# Tuning a minibinder against a NUDIX domain-containing protein

The target is a NUDIX domain-containing protein, or possibly one domain of it.

Target sequence: MKQRATVICRLGTRILLVGREGSRWSLPGGRPMVGEDLQEAAVRELMEETRLDAVSVRYMFGFTGAHTCHHVFAAQIAQGQRPVPSNEITRCCWVKVTDVANFATSVSTKGIVDVLAIAPSSASREASRHKRATAFVSNLRAVFQDAIYCG

Starting binder sequence: MEEIKILYKDLSVKLLDDGSVKLGIKKVISSESSRDEFYVTKVFPPDEPPEDILEFMLKIYENSENPEKNLKTILQYLKMLEEAEQ

Backbone model:
Amino acid sequence: MKQRATVICRLGTRILLVGREGSRWSLPGGRPMVGEDLQEAAVRELMEETRLDAVSVRYMFGFTGAHTCHHVFAAQIAQGQRPVPSNEITRCCWVKVTDVANFATSVSTKGIVDVLAIAPSSASREASRHKRATAFVSNLRAVFQDAIYCG
Amino acid sequence: MEEIKILYKDLSVKLLDDGSVKLGIKKVISSESSRDEFYVTKVFPPDEPPEDILEFMLKIYENSENPEKNLKTILQYLKMLEEAEQ
């Protein structure tokens, strides 16, 4: 099973895709080198492929297919940087998350991008919603119990 | 381009020793010509609001291949929350 550090770079509602000549688009990333952990590989591969310098990376989730286990990281990029296709990468594109389905990517890439859409950030809601959490949970419990029995 | 369909099955939940919540789910991506299964693992930190975790699980449930199993896992998580309040 191939292990891959896979990198999500965001620019607003867009994410970065990369491509080798003649190949489908993919997310930046690659296999770790000997002695390199996956976080280190994420930072290195992003720089090698796109010249982007990640200020930080954060692990998001695992995504395992038949041949590859993706360890998906969100990269925060220093302000003012633009991607420059480098090394084996010949093209880079900022693509709206909602448009990735229209790009020639692997099924894995589409699946990974879909996971991003499931759990959008809620940082601004967290500060103001602690009081509502108990009511929210109670309402969901009632809704699910009604759906089971009222069918 | 073929239209793809994404469904979920076998949602699981586990409370880790550090208070994190780990979800596991099989993601099924299919089209007229193919069906691929992927395993997704997501870990929410101990301070993640429960409603955010439930929202994630609800979106999974809304697109279930086996909704009864996924619903059981959501109810399991709700029970875990009740026990933690005691």

Every structure and binding outcome here is a computed prediction, and none was measured in an experiment.

## The binder's helices and sheet

What happens with glutamate in place of the binder's Leu71, which rests against the target's Phe144 and Ile148? The mutant is about level by the score, so the starting design remains the running best. Glu71 keeps only the Phe144 contact, suggesting that this spot on the binder's second helix need not be hydrophobic.

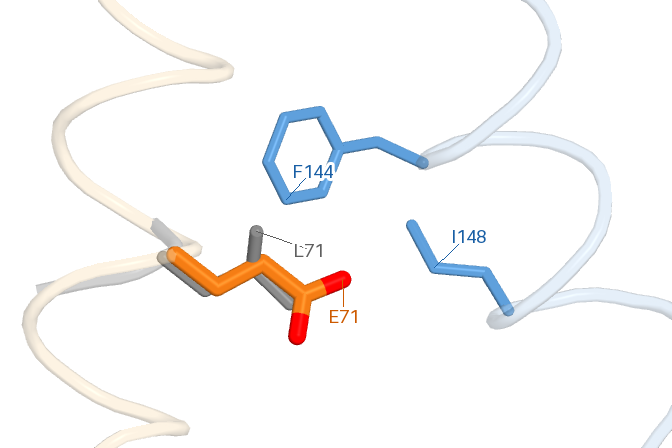
Glutamate (orange) in place of the binder's Leu71 (gray), with the target's Phe144 and Ile148 (blue). Here and below, any dashes link polar atoms that lie close in one sampled model; the discussion ignores those that don't recur across predictions.

On the binder's third strand, Ile29 touches the target's Val107. What does leucine in its place do? The modelled interaction gets much weaker. Leu29 reaches the target's Gly111 as well as Val107, and the binder shifts position. Isoleucine branches closer to the backbone, a shape that may better suit both the strand and this surface.

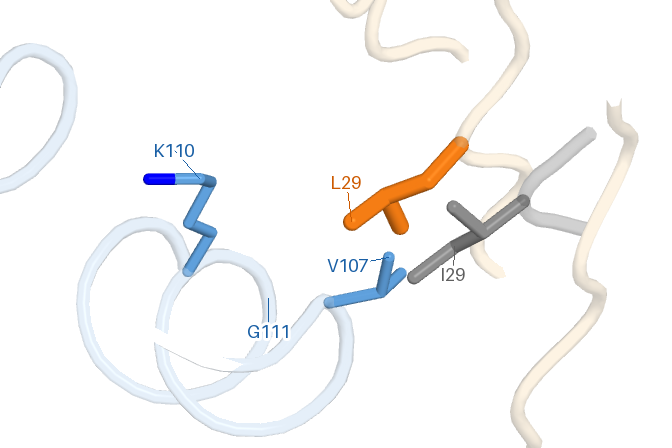
Leucine in place of Ile29, with the target's Val107, Lys110 and Gly111.

In the binder's first helix, Asp52 forms a salt bridge with the target's Arg125, while Lys59 lies against the target's Ile118 and hydrogen-bonds to its backbone. What about tyrosine in place of Asp52 and alanine in place of Lys59? By the model, binding is about as likely as before, and neither swap is kept. Tyr52 meets the target's Ala119 and Arg125, Ala59 only grazes Ile118, and the binder's Glu55 pairs with the target's Arg129. Gains may offset losses.

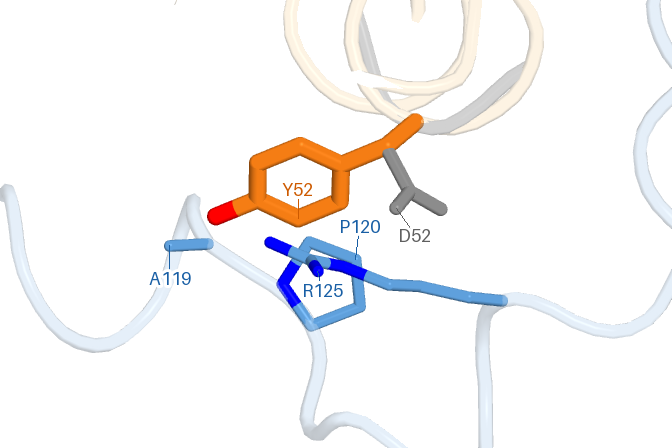
Tyrosine in place of Asp52, with the old binder laid onto the new pose and the target's Ala119, Pro120 and Arg125.

How does the binder fare with arginine in place of Lys42, a fourth-strand residue that leans on the target's Phe61? It is far less likely to bind, by the model. Arg42 still meets Phe61, but the binder's Glu82 loses its salt bridge to the target's Arg141. A broad, charged tip may fit poorly on this hydrophobic patch.

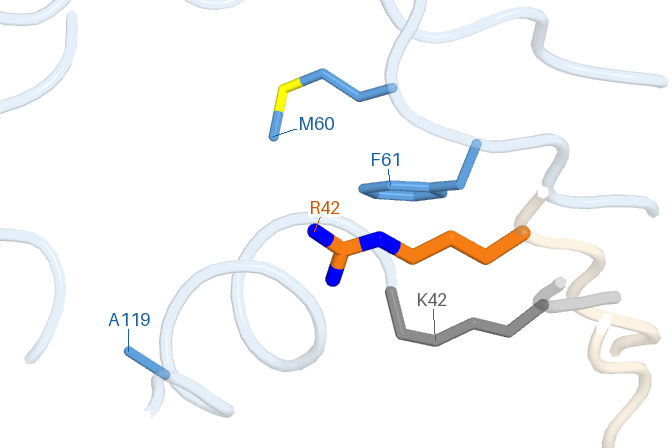
Arginine in place of Lys42, with the target's Met60, Phe61 and Ala119.

The binder's Glu51, in the first helix, touches the target's Phe136. Does aspartate, one carbon shorter, behave differently in its place? This mutant is inferior by the score. Asp51 hydrogen-bonds to the target's His130 instead, the binder moves, and its Leu54 and Leu58 leave the target's Leu140. The new bond may favor a poorer placement of the helix.

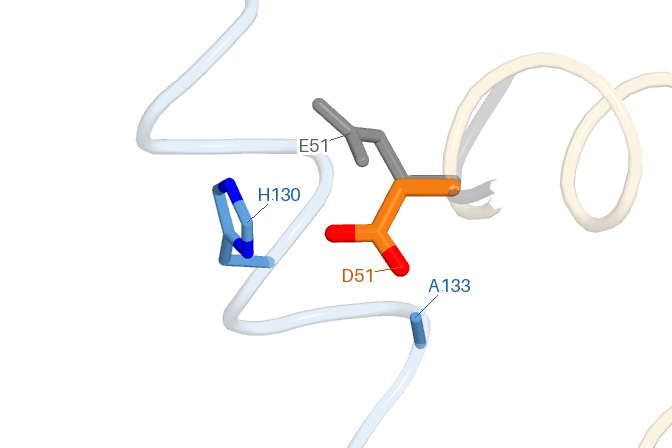
Aspartate in place of Glu51, with the old binder laid onto the new pose and the target's His130 and Ala133.

What does methionine do in place of the binder's Lys42, beside the target's Phe61? The modelled interaction gets stronger, and this mutant becomes the running best. Met42 keeps the Phe61 contact, and the binder's Phe56 now reaches the target's Pro120. A flexible, uncharged chain probably suits the patch better than lysine or arginine. The Glu82 salt bridge disappears here too, so its loss alone is unlikely to explain the arginine result.

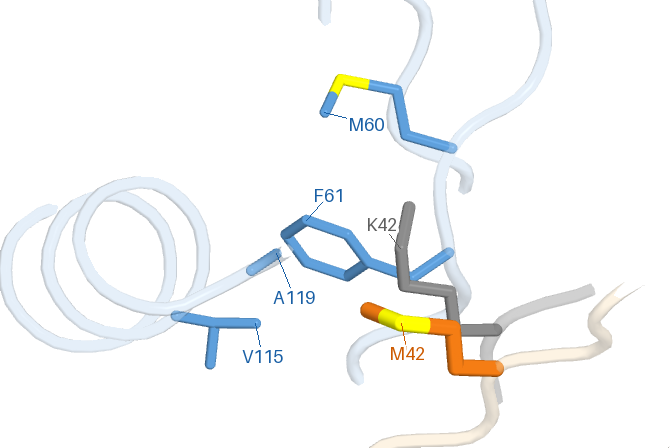
Methionine in place of Lys42, with the target's Met60, Phe61, Val115 and Ala119.

The binder's Ile29 still touches the target's Val107, while its Asp52 now contacts the target's Pro120 and pairs with Arg132. What follows from asparagine in place of Ile29 and glutamate in place of Asp52? Binding becomes less likely, by the model. Asn29 has no lasting contact, and Glu52 hydrogen-bonds to the target's Ser124. Losing either the hydrophobic contact or the salt bridge could be responsible.

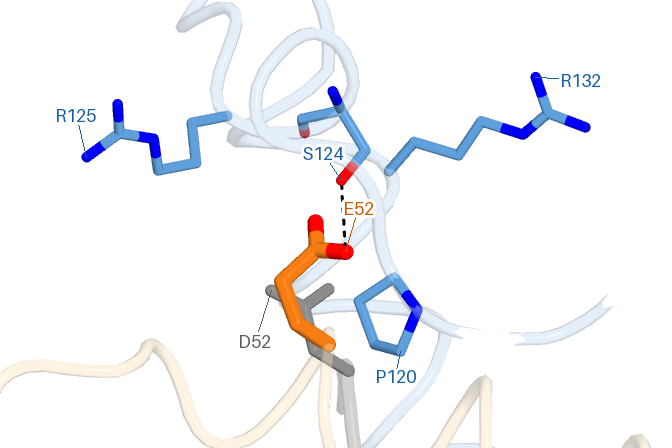
Glutamate in place of Asp52, with the target's Pro120, Ser124, Arg125 and Arg132.

## The rim and the paired strands

Ile74, on the binder's second helix, makes no steady contact with the target. What comes of phenylalanine in its place? The result is inferior by the score. Phe74 finds no partner on the target either, so the contacts do not explain the drop.

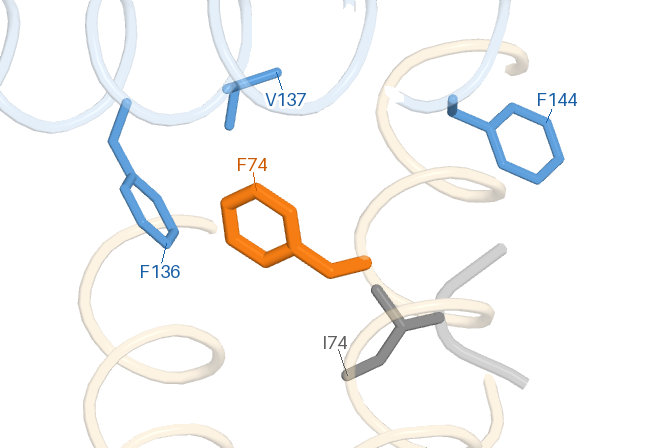
Phenylalanine in place of Ile74, with the target's Phe136, Val137 and Phe144.

The binder's Gly24, in the third strand, and Glu48, in a loop, also lack regular partners on the target. What of lysine in place of Gly24 and isoleucine in place of Glu48? The modelled interaction weakens. Neither new residue engages the target. Both swaps make the binder's charge more positive, perhaps a drawback near the target's arginines, but their effects cannot be separated.

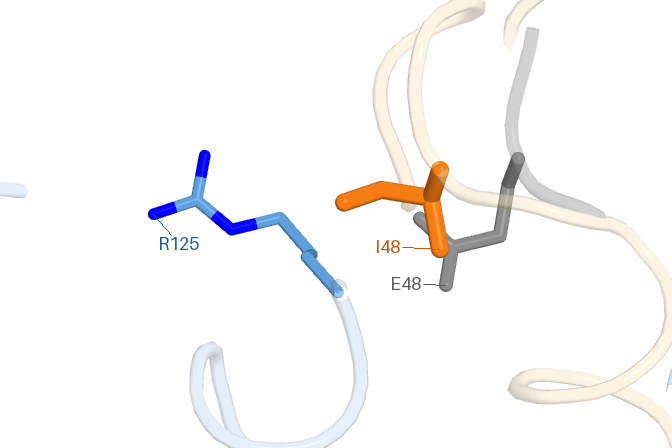
Isoleucine in place of Glu48, with the target's Arg125.

The binder's Tyr39, on the fourth strand, hydrogen-bonds to the target's Thr64, backbone to backbone. Does histidine in its place matter? By the model, this mutant is less likely to bind. The backbone bond survives, so the cause is unclear, though tyrosine's greater preference for strands may help hold the sheet's edge in shape.

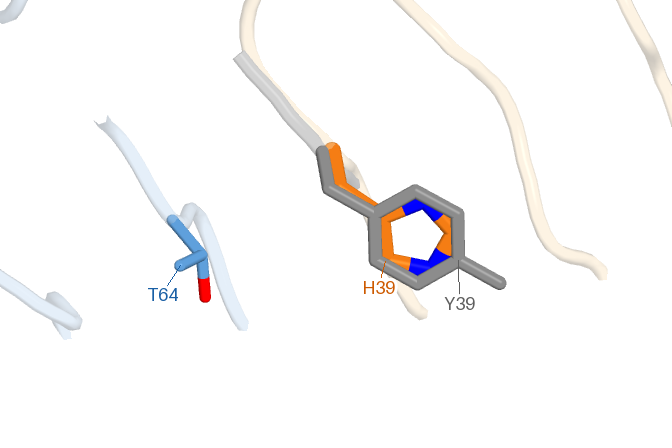
Histidine in place of Tyr39, with the target's Thr64.

And arginine in place of the binder's Glu48, the loop residue with no steady target contact? The mutant is far inferior by the score, and the model cannot place it reliably on the target. Both mutants that remove this glutamate fare worse, which suggests that its negative charge complements the region around the target's Arg125 from a distance.

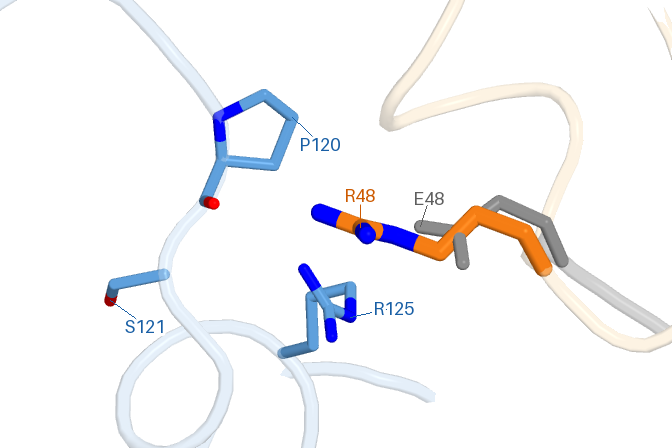
Arginine in place of Glu48, laid onto the earlier design's pose, with the target's Pro120, Ser121 and Arg125.

## Facing the target's helices

The binder's third-strand Lys27 touches the target's Phe63, Gly111 and Val115 and forms a salt bridge with Asp114, while its second-helix Leu75 rests on the target's Phe144. What happens with valine in place of Lys27 and lysine in place of Leu75? This mutant is superior by the score and becomes the running best, with both swaps joining Met42.

Val27 only brushes Phe63 and Val115, and Lys75 grazes the target's Phe144 and Ala147, while the binder's Tyr8 gains contact with Val115. A small, strand-favoring residue at position 27 may let the sheet settle against the target, although neither swap is tested alone.

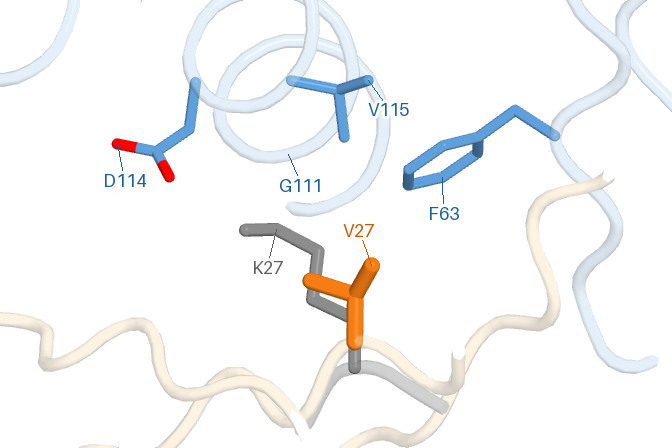
Valine in place of Lys27, with the target's Phe63, Gly111, Asp114 and Val115.

What does tryptophan do in place of the binder's Ile74, which still has no partner on the target? The modelled interaction stays about as strong, and the swap is not kept. Trp74 reaches the target's Leu140 and Phe144, and the binder shifts. The added contacts may only repay the cost of fitting a large ring, a cost that phenylalanine would have borne without them.

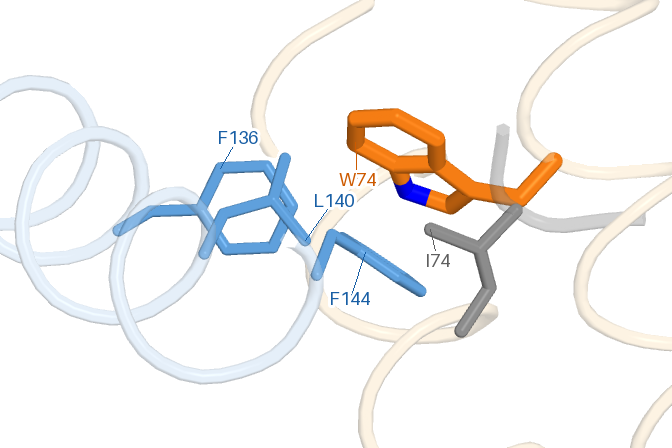
Tryptophan in place of Ile74, with the target's Phe136, Leu140 and Phe144.

The binder's Glu51 now touches the target's Ala133, and its second-helix Leu78 touches the target's Phe144. How about glutamine in place of Glu51 and phenylalanine in place of Leu78? The score hardly moves, and the running best stands. Gln51 meets the target's Phe136, and Phe78 spans the target's Leu140 and Phe144. Covering more of this helix seems to bring little.

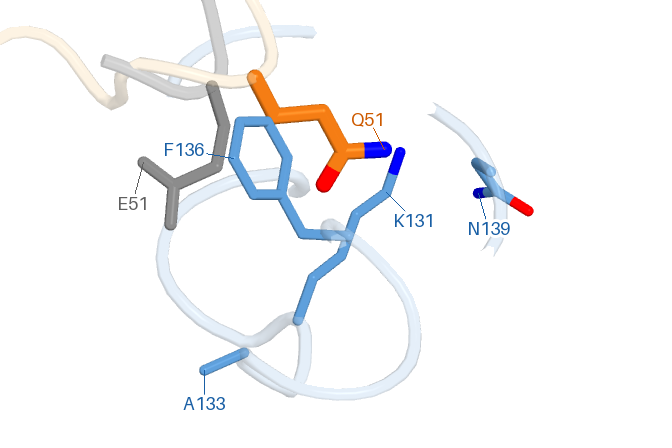
Glutamine in place of Glu51, with the target's Lys131, Ala133, Phe136 and Asn139.

What if the binder has arginine in place of Glu51, next to the target's Ala133, and leucine back in place of Lys75, which skims the target's Phe144 and Ala147? It is about equally likely to bind, by the model, so neither swap carries forward. Arg51 lies against the target's Phe136, and Leu75 against its Phe144 and Ile148. Unless the swaps cancel, length may matter more than charge at position 51, where only the short aspartate fares worse.

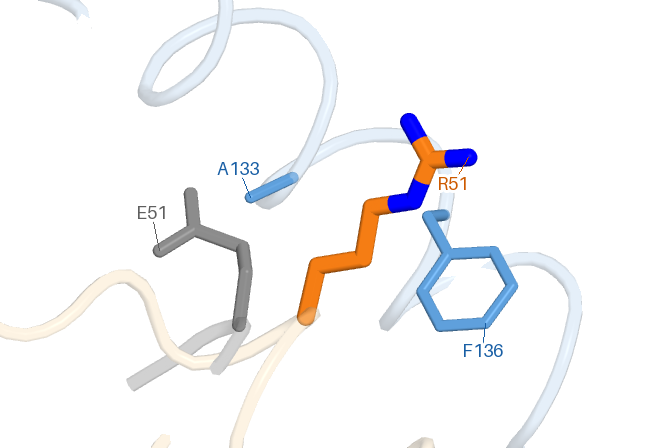
Arginine in place of Glu51, with the target's Ala133 and Phe136.

Does glutamate in place of the binder's Lys75, lightly touching the target's Phe144 and Ala147, make a difference? The modelled interaction is essentially unchanged, and lysine stays. Glu75 holds no steady contact, suggesting that this position contributes little.

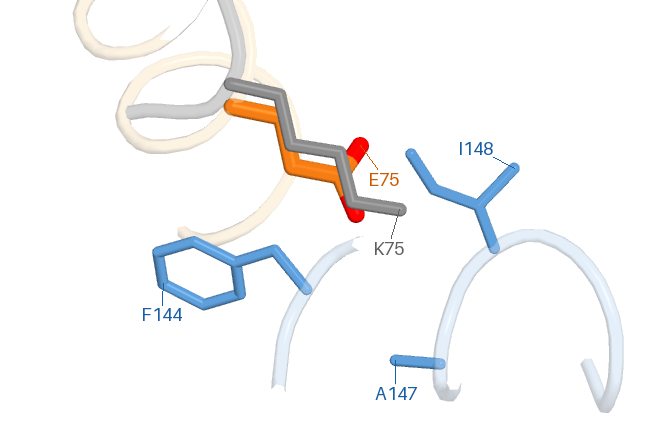
Glutamate in place of Lys75, with the target's Phe144, Ala147 and Ile148.

What if that same glutamate swap comes with alanine in place of the binder's Val27, which just reaches the target's Phe63 and Val115? By the score, the mutant roughly ties with the running best and is not adopted. Ala27 has no lasting contact, Glu75 grazes the target's Phe144 and Ile148, and the binder's Glu82 pairs again with the target's Arg141. Valine's own light contacts appear dispensable.

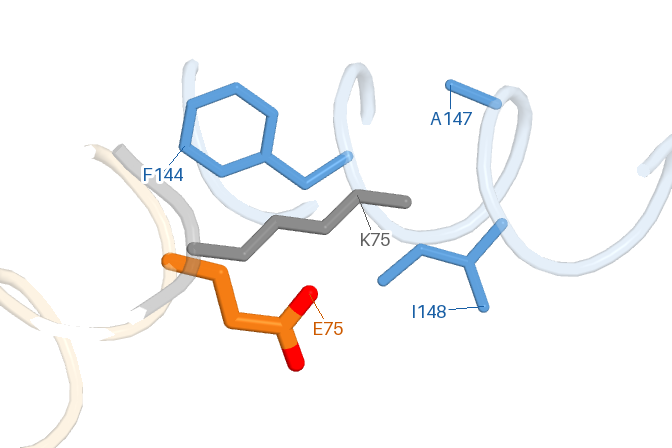
Glutamate in place of Lys75 in the double mutant, with the target's Phe144, Ala147 and Ile148.

## The whole interface

The best design overall has valine in place of Lys27, methionine in place of Lys42 and lysine in place of Leu75. By the model, it is far more likely to bind than the starting design, and its interface is predicted with confidence.

Final binder sequence: MEEIKILYKDLSVKLLDDGSVKLGIKVVISSESSRDEFYVTMVFPPDEPPEDILEFMLKIYENSENPEKNLKTIKQYLKMLEEAEQ

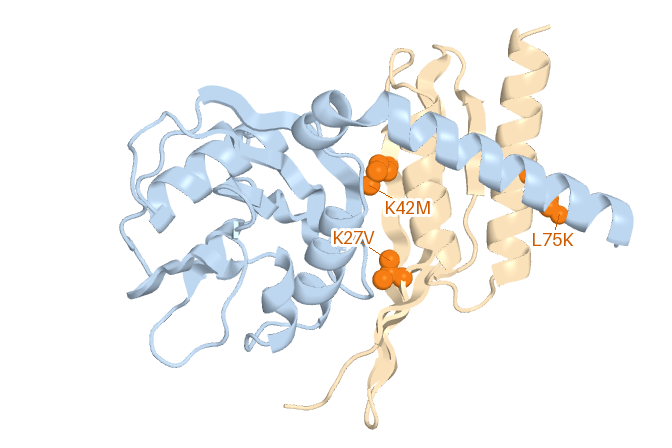
The final complex, with the target pale blue, the binder pale orange and the side chains that differ from the start as orange spheres.

The predictions favor a binder that extends the target's sheet, with backbone hydrogen bonds from its Tyr39 and Thr41 to the target's Thr64 and Gly62. Hydrophobic side chains surround this pairing: the binder's Ile29, Phe38, Val40 and Met42 together cover the target's Phe61, Phe63, Val107, Val115 and Ala119. Among the residues tried, the model prefers isoleucine at binder position 29, tyrosine at 39 and uncharged methionine at 42. A small residue appears sufficient at 27.

Beyond the strands' pairing, the binder's aromatic Tyr8 and Phe56 lie against the target's Ile118, and Tyr8 hydrogen-bonds to the target's Asp114. Acidic residues face the target's arginines: the binder's Asp52 and Glu55 pair with Arg125 and Arg132, and its Glu48 seems worth keeping even without a direct contact.

The predictions argue against arginine at binder positions 42 and 48, leucine at 29, histidine at 39, aspartate at 51 and phenylalanine at 74. On the binder's second helix, positions 71 and 75 tolerate charge, and extra bulk facing the target's Phe144 brings no predicted gain.